A two-helix minibinder on a gamma carbonic anhydrase family protein: a residue-by-residue walk through its interface

The target was a gamma carbonic anhydrase family protein from Aquirhabdus, and the sequence used may be a single domain of it. The binder was a minibinder of 66 residues that met the target through two helices. All structures and outcomes here were computed, not measured: the effect of each change on binding was judged in silico, from a model's score for the interface. Whether any of these designs binds in reality is unknown.

Target sequence: MLYCFEEYCPTTTVDSAETAWEGWVADSAAVIGQVRLGQSVSVWFGAVIRGDNALIEIGDFSNIQENSVLHTDAGITLSIGQYVTVGHQVTLHGCQIGDNSLIGINAVILNHAVIGKNCIIGANALIPERMVIPDNSIVMGSPGKIVKPASEAVEAMIRMSALHYAEHCKRFKTGLRIHTFE

Starting design: SRAQDIVHDGFMSFYMASLNAHYPEITEMTERGDDPDQVERDDDAFFAEMDVAIYATLAVMEALAQ

Predicted starting complex, target first:
């Protein structure tokens, strides 16, 4: 569901008069207030994106998977680049995520943390406030530790996954229907 | 396609699980008596093998998209 909060409504980055927005927001997701969705962004079941304090922006071809929560504080833009995968049950709070990065299941990224482009944040990792992860990093653990540079293969893998999600959501957009047991 | 879904989901799950299995907590490694230098060499071989698997998966995904 898309919600306006006061004068702020979610927007897309495409001109709907000439180019259709090709993304998707699951009915059980909540996208609230000052949220900017890029082209071909998908927001999956149970995810919450609450733009009541400051702007939350999500770049083209990014996906926000099931039960993930995106929120921020006043004066802090939460920004997600293009081709970003945000895995299941991730918490993002007031952070910046560079293009083509993958955030592993159940990871937590806190205020003013900066994740570079082409990064992997491991499952269940914690990225503390103000931590800066350079481009092309693989990060594991709680608190996060850079364990290896991300290769060109990893970069290509993340890109393939982001594009896969952008295409896969079209099947949910047209093929999902309510079922009832008698 | 359904084949693309299976290959994508299977590989991404395998890749992320492999990272977790490869990086046990440092404390657990030292309690087992693991050699830190040996762990570092295992990192290079591990990621080289994972990159080969990535490229093989990308080729399969591209073939399935045709």
């Amino acid at each position: 569901m898309l919600y306006c909060f006061e004068e702020y409504c979610p927007t897309t980055t495409v001109d709907s008069a000439e180019t259709a927005w090709e993304g998707w927001v699951a009915d059980s997701a909540a996208v609230i207030g000052q949220v900017r969705l890029g082209q071909s962004v998908s927001v999956w079941f149970g995810a919450v994106i609450r733009g009541d304090n400051a702007l939350i922006e999500i770049g083209d071809f990014s996906n926000i998977q099931e039960n993930s929560v995106l929120h921020t504080d006043a004066g802090i833009t939460l920004s997600i680049g293009q081709y970003v995968t945000v895995g299941h049950q991730v918490t993002l709070h007031g952070c910046q995520i560079g293009d083509n990065s993958l955030i592993g299941i159940n990871a937590v990224i806190l205020n003013h943390a900066v994740i570079g482009k082409n990064c992997i944040i491991g499952a269940n990792a914690l990225i503390p406030e103000r931590m800066v992860i350079p481009d092309n990093s693989i990060v594991m653990g709680s608190p996060g530790k850079i364990v290896k540079p991300a290769s060109e293969a990893v970069e290509a893998m993340i890109r393939m996954s982001a594009l896969h999600y952008a295409e896969h959501c079209k099947r949910f957009k047209t093929g999902l229907r309510i079922h009832t047991f008698e | 396609s359904r084949a693309q879904d299976i290959v994508h989901d299977g590989f991404m799950s395998f890749y992320m699980a492999s990272l977790n299995a490869h990086y046990p907590e440092i404390t657990e490694m030292t309690e087992r008596g693991d050699d830190p230098d040996q762990v570092e060499r295992d990192d290079d071989a591990f990621f080289a093998e994972m990159d080969v698997a990535i490229y093989a998966t990308l080729a399969v995904m591209e073939a399935l998209a045709q």

In the modelled complex, the binder lay against a target helix running from about Glu152 to Arg171, and against nearby strands and loops. The binder's first helix placed Phe11, Met12 and Tyr15 against the target's Met157. Further along, Met16 reached the loop residues Leu102, Ile120 and Gly122, while Leu19 and Tyr23 covered Met140 on a strand. Near the start of this helix, Asp5 hydrogen-bonded to the target's His164 and His168 and formed a salt bridge with Arg171, and His8 hydrogen-bonded to Ser161.

The binder's second helix began its contacts at the strands, where Asp44 formed a salt bridge with the target's Lys148 and Phe47 lay across Ile138 and Lys148. Asp51 hydrogen-bonded to Ser151. Ile54 and Tyr55 covered Ala153, and Leu58 and Met61 sat against Met160. The site was therefore largely greasy, with positive charge at two edges, Lys148 and Arg171. Each mutant below was built from the best design so far and compared with it.

The first mutant combined Phe11→Tyr + Leu58→Lys, one replacement in each binder helix. It was predicted to bind much more weakly, so the starting design was kept. Phe11 had rested on the target's Met157, and Leu58 on Ala156 and Met160. With both replaced, the model no longer settled on a definite placement for the binder. A likely reason is that Lys58 brought a positive charge to a spot lined by nonpolar side chains, though the pair was not separated here.

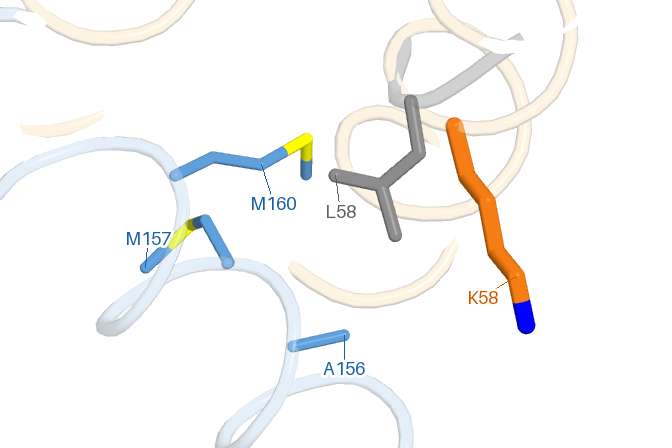
Close-up of Leu58→Lys beside the target's Ala156, Met157 and Met160, with the old side chain in gray, the new one in orange and the target's residues in blue. Only one of the repeated predictions is pictured each time, with dashes for its possible hydrogen bonds; the discussion ignores those that don't recur across predictions.

The second mutant carried Phe47→Tyr + Tyr55→Asp, both in the binder's second helix. The predicted effect was strongly negative, and the starting design remained the best. Tyr47 kept its contact with the target's Lys148 but lost Ile138, while Asp55 had only a faint contact with Ala153, which Tyr55 had covered well. Asp is smaller than Tyr and charged, so it probably made a poor cover for an alanine, but the result belongs to the pair.

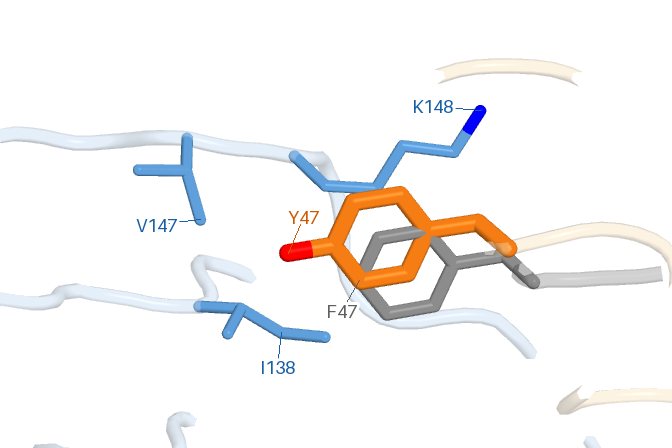
Close-up of Phe47→Tyr beside the target's Ile138, Val147 and Lys148.

Next came Gln4→Met + Tyr23→His, both in the binder's first helix. This mutant was predicted to bind more tightly, and it became the best design so far. Met4 touched the target's His164 only lightly, as Gln4 had. His23 stayed on Met140 but gave up Val147, and Met16 lost its contact with Gly122. Elsewhere, the binder's Asp43 gained a salt bridge with the target's Lys148. That added pairing of opposite charges may have helped, but the contacts do not show which replacement deserved the credit.

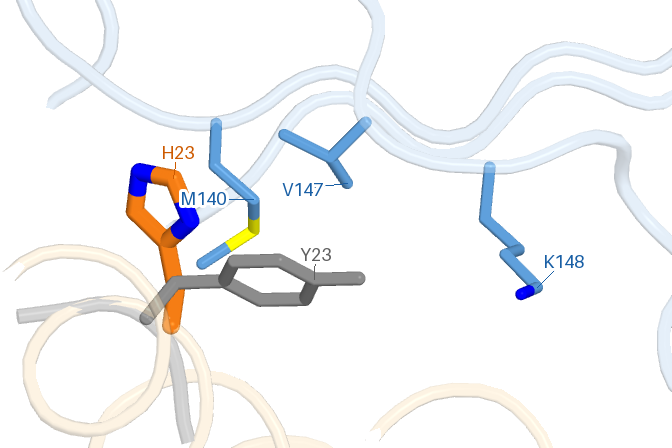
Close-up of Tyr23→His beside the target's Met140, Val147 and Lys148.

From this new best design, a mutant was made with Asp9→Glu + Asn20→Asp. It was predicted to bind more weakly and was set aside. Position 9 lies at the rim, and its slight contact moved from the target's His164 to His168. Asn20 had grazed Ala123 and Met140; Asp20 kept only a trace of Met140. The binder's Met12 also lost Ser161, although Met16 regained Gly122. A negative charge beside nonpolar Met140 was plausibly unwelcome, but Asp9→Glu could have contributed.

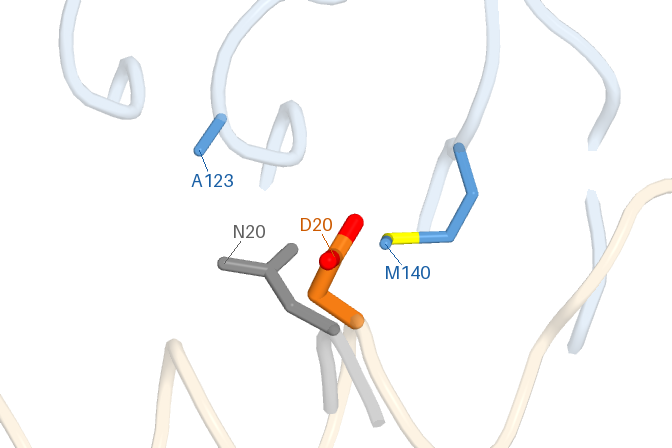
Close-up of Asn20→Asp beside the target's Ala123 and Met140.

The following mutant joined Val39→Ile + Asp43→Lys in the second helix. Its predicted binding was about the same, so the best design so far did not change. Residue 39 had no steady contact with the target before or after. At position 43, the salt bridge to the target's Lys148 disappeared, and the Lys43 side chain instead hydrogen-bonded to the backbone of Val147. This new bond may have made up for the lost charge pairing. Asp5 also lost its hydrogen bond to His168.

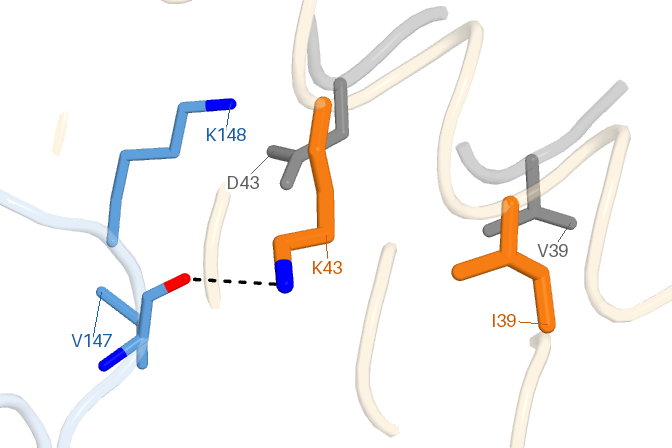
Close-up of Asp43→Lys and Val39→Ile beside the target's Val147 and Lys148.

Asp43→Lys was then paired with Phe47→Tyr. The prediction was again nearly level, and the best design so far was kept. Lys43 made the same exchange, giving up the target's Lys148 for the backbone of Val147. This time Tyr47 held on to both Ile138 and Lys148, and Met16 picked up Gly122. Tyr keeps the aromatic ring of Phe, which probably explains why the contact survived.

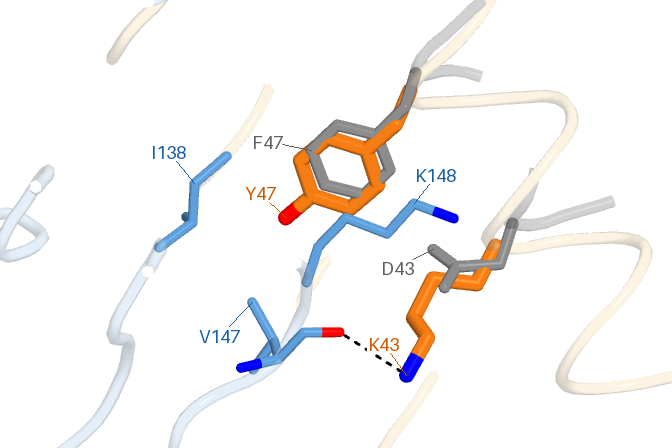
Close-up of Phe47→Tyr and Asp43→Lys beside the target's Ile138, Val147 and Lys148.

Another mutant held Phe47→Tyr + Tyr55→Leu. Predicted binding was essentially unchanged, and the design was not carried forward. Tyr47 again covered the target's Ile138 and Lys148. In the best design so far, the Tyr55 side chain hydrogen-bonded to the backbone of Ala153 as well as resting on that residue; Leu55 kept the nonpolar contact but could not make the hydrogen bond. Met16 regained Gly122, which may have offset a little of that loss.

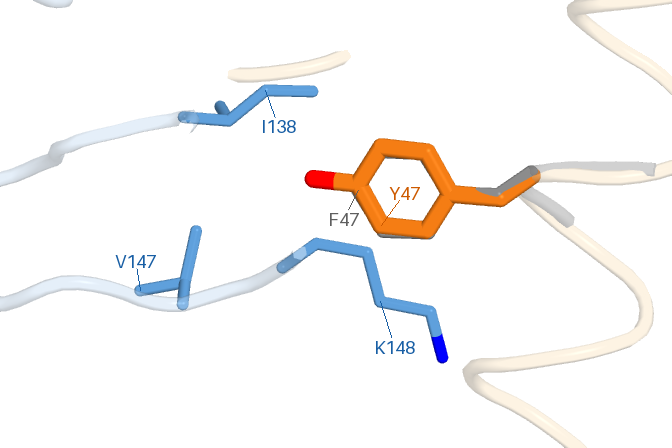
Close-up of Phe47→Tyr beside the target's Ile138, Val147 and Lys148.

Asp5→Ser + Met12→Ser changed two contact residues of the first helix at once. The predicted effect was close to nil, and the best design so far stood. Ser5 gave up the salt bridge with the target's Arg171 but hydrogen-bonded to both His168 and Arg171. Ser12 lost Met157 and only brushed Ser161. Met16 shifted from Leu102 and Ile120 to Gly122 and Ala123, and His8 lost Met160. With so much contact given up, a drop might have been expected; the contacts do not explain why none was predicted.

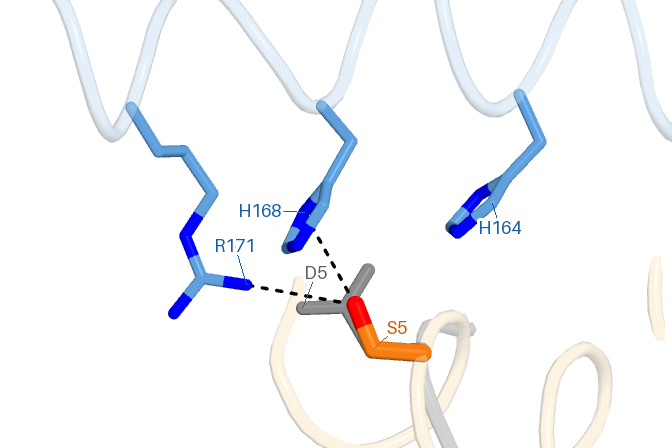
Close-up of Asp5→Ser beside the target's His164, His168 and Arg171.

Two replacements already seen apart, Asp43→Lys and Tyr55→Leu, were next put together. This mutant was predicted to bind more weakly, and it was dropped. Lys43 once more exchanged its salt bridge with the target's Lys148 for a hydrogen bond to the backbone of Val147, and Leu55 covered Ala153 without the hydrogen bond that Tyr55 had made. Each had been tolerated beside Phe47→Tyr. Losing both polar links together may have been too much, though that is only an inference.

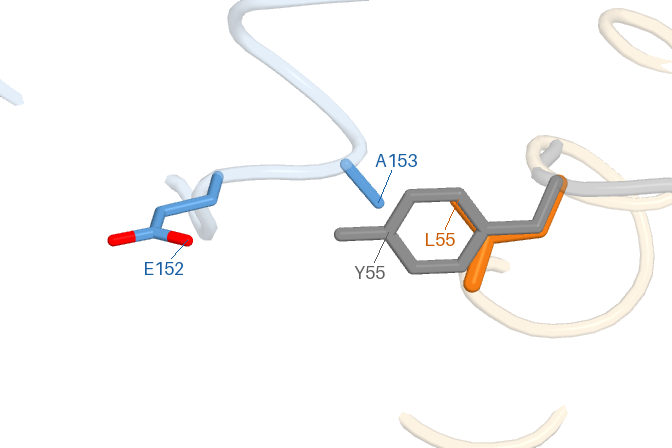
Close-up of Tyr55→Leu beside the target's Glu152 and Ala153.

A further mutant combined Tyr15→Val + Asp43→Glu. It was predicted to bind far more weakly, leaving the best design so far in place. Tyr15, in the middle of the first helix, had spanned the target's Ile120 and Met157; Val15 reached only Met157. Glu43 lost the salt bridge with Lys148 and just grazed Val147. Met16 and Leu19 gained contacts with Gly122 and Ile120, but these did not rescue the prediction. Val is much smaller than Tyr, so a poorly filled space at position 15 is a reasonable suspect, not a proven one.

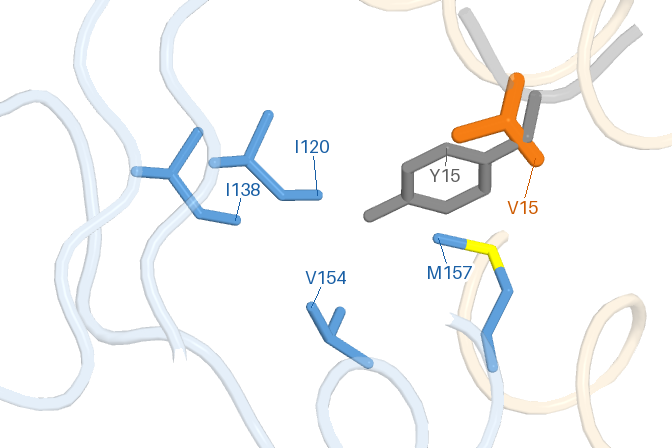
Close-up of Tyr15→Val beside the target's Ile120, Ile138, Val154 and Met157.

Val39→Ile returned, this time with Thr57→Phe. The mutant was predicted to bind more tightly and became the best design so far. Ile39 still had no steady contact with the target. Thr57 had had none either, but Phe57 now lay against Met160, adding a large nonpolar surface next to a nonpolar side chain. That contact is the likeliest source of the gain, especially as Val39→Ile had come with no predicted benefit earlier, but Thr57→Phe was never tested alone.

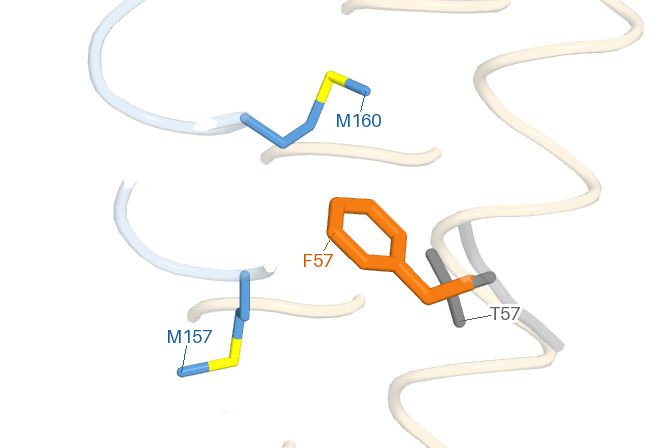
Close-up of Thr57→Phe beside the target's Met157 and Met160.

On this background, Phe11→Tyr was tried with Asn20→Gln. The predicted effect was negative, and the mutant was not kept. Tyr11 still rested on the target's Met157. Gln20 actually gained: its side chain hydrogen-bonded to the backbone of Ala123, and it made fuller contact with Ala123 and Met140. Leu19 also reached Ile138. The contacts therefore do not account for the weaker prediction, a useful reminder that more contacts do not always mean a better design.

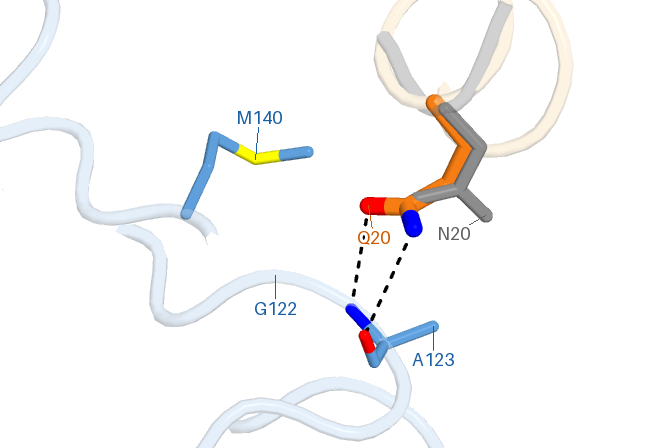
Close-up of Asn20→Gln beside the target's Gly122, Ala123 and Met140.

Arg2→Leu + Ile54→Met came next, one in each helix. This mutant was predicted to bind more weakly, so nothing was carried forward. Arg2 had sat near the target's Arg171, two positive charges close together, and Leu2 removed that clash of charge while making only slight contact. Met54 touched the same Ala153, Val154 and Met157 as Ile54. Phe57 gained Met157, while Met16 lost Leu102. Nothing in these modest shifts clearly explains the result.

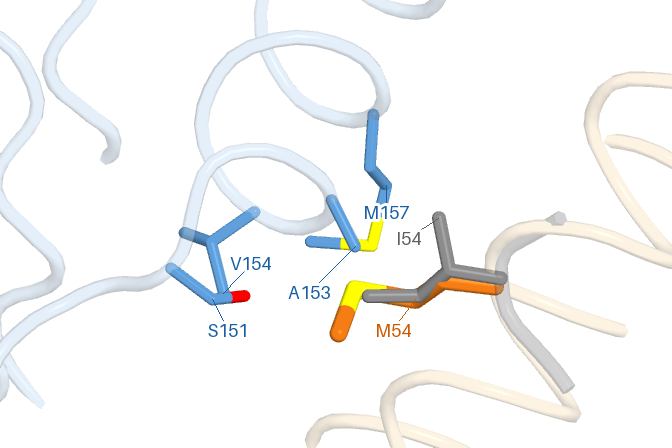
Close-up of Ile54→Met beside the target's Ser151, Ala153, Val154 and Met157.

Tyr55→Leu was tested once more, now with His22→Asn. Predicted binding fell sharply, and the best design so far was retained. Residue 22 had no steady contact with the target in either form. Leu55 was left with only a weak touch on Ala153, and Asp43 lost its salt bridge with Lys148. The smaller, non-aromatic side chain may have covered Ala153 less well here, but the size of the drop cannot be assigned to either replacement.

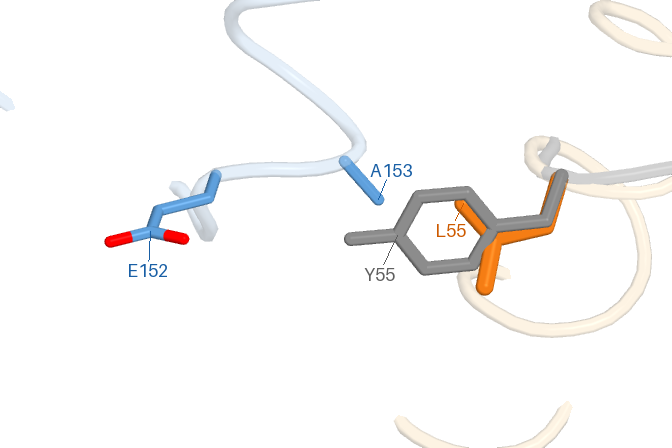
Close-up of Tyr55→Leu beside the target's Glu152 and Ala153.

The next mutant brought together Tyr15→Glu + Asp44→Tyr. It was predicted to bind much more weakly and was rejected. Tyr15 had covered the target's Ile120 and Met157, and Asp44 had formed a salt bridge with Lys148; with both replaced, the model gave no dependable placement of the binder. Glu15 would put a negative charge among nonpolar residues, and Tyr44 cannot supply the charge that paired with Lys148. Either loss could have mattered.

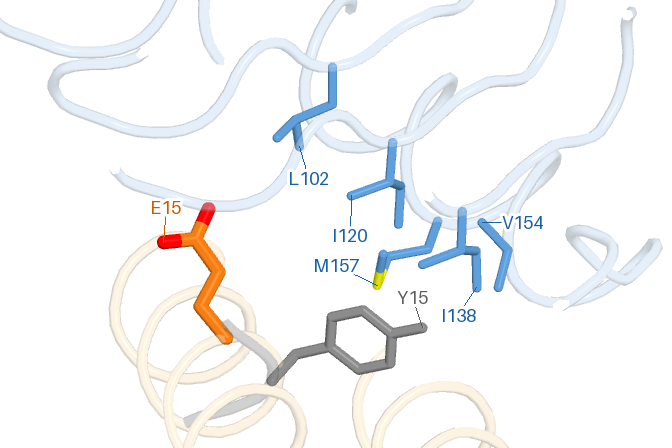
Close-up of Tyr15→Glu, with the mutant laid onto the earlier design's pose, beside the target's Leu102, Ile120, Ile138, Val154 and Met157.

Asp5→Asn + Tyr15→Gly followed, both in the first helix. Here too the predicted effect was strongly negative, and the best design so far survived. The binder again lost a well-defined position on the target. Asn5 lacks the negative charge that had paired with Arg171, and Gly15 has no side chain to cover Ile120 and Met157. Since Asp5→Ser had been tolerated in another pair, the loss of Tyr15 is the stronger suspect, without being isolated.

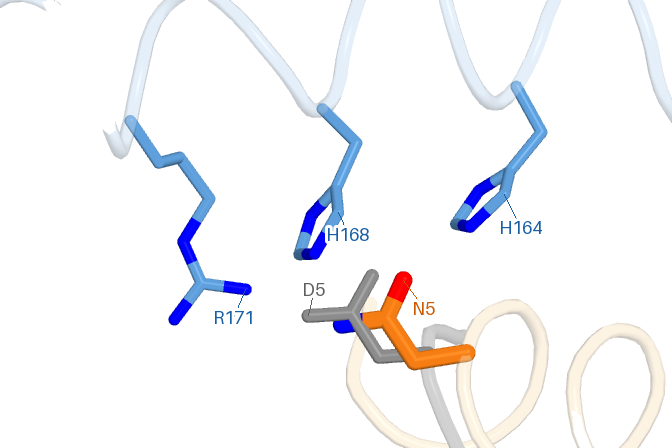
Close-up of Asp5→Asn beside the target's His164, His168 and Arg171.

Asn20→Ser + His23→Tyr restored the original tyrosine at position 23. The predicted binding was about equal to that of the best design so far, which was kept. Ser20 grazed the target's Ala123 and Met140 much as Asn20 had. Tyr23 covered Met140 and recovered Val147, yet this brought no predicted gain. Evidently either ring could serve at position 23 in this pairing, so the earlier benefit seen with Tyr23→His cannot safely be credited to His23.

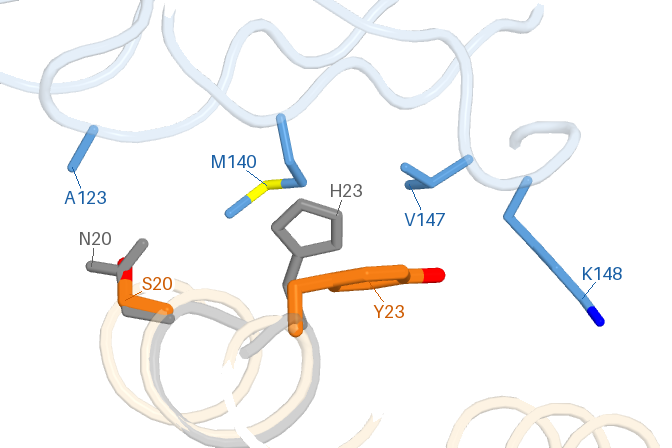
Close-up of His23→Tyr and Asn20→Ser beside the target's Ala123, Met140, Val147 and Lys148.

That was the last mutant. The overall best design was the one carrying Gln4→Met, Tyr23→His, Val39→Ile and Thr57→Phe, and it was predicted to bind far more tightly than the starting design.

Final design: SRAMDIVHDGFMSFYMASLNAHHPEITEMTERGDDPDQIERDDDAFFAEMDVAIYAFLAVMEALAQ

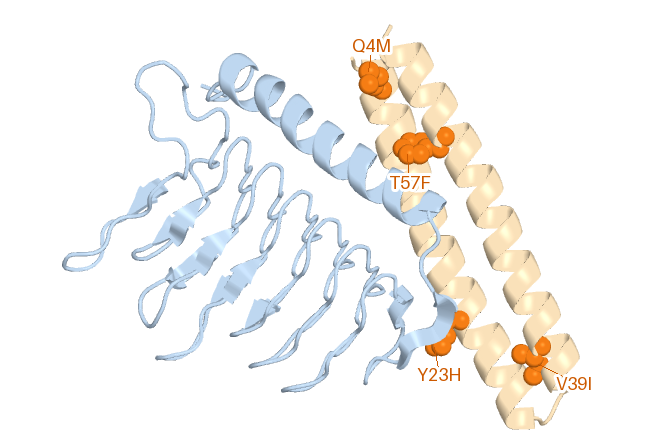
The whole final complex, with the target in pale blue, the binder in pale orange and the side chains that differ from the start shown as orange spheres.

Taken together, the predictions favor a binder that covers the target's Met157 and Met160 with large nonpolar or aromatic side chains. In the first helix, Tyr15 looks most important: Val, Glu and Gly there all came with large predicted losses, although always beside a second replacement. Phe11 is best left as it is, since Tyr appeared only in weaker mutants. In the second helix, Leu58 and Phe57 suit the greasy surface around Met160, and a lysine at 58 is best avoided. Ile54 already fits its pocket, and Met offered no predicted advantage.

At the strands, the target's Lys148 favors acidic partners at binder positions 43 and 44. Position 43 is forgiving, because Lys could hydrogen-bond to the backbone of Val147 instead, but that choice fared worse alongside Tyr55→Leu. An aromatic residue suits position 47, where Phe and Tyr were both workable, and position 23 accepted His or Tyr. At position 55, Tyr is the safer choice over Ala153: Leu ranged from neutral to much weaker depending on its partner, and Asp appeared in a much weaker mutant.

Near the target's His164, His168 and Arg171, Asp5 offers fitting charge and hydrogen bonds, though Ser was tolerated in one pair. Position 20 needs little: Asn and Ser served, while Asp and Gln came with weaker predictions. Leu19, Asp51 and Met61 also contact the target, but they were never varied, so their importance remains an open question. Above all, the predictions advise against placing charge on the nonpolar center of this site, and against judging a replacement by its number of contacts alone.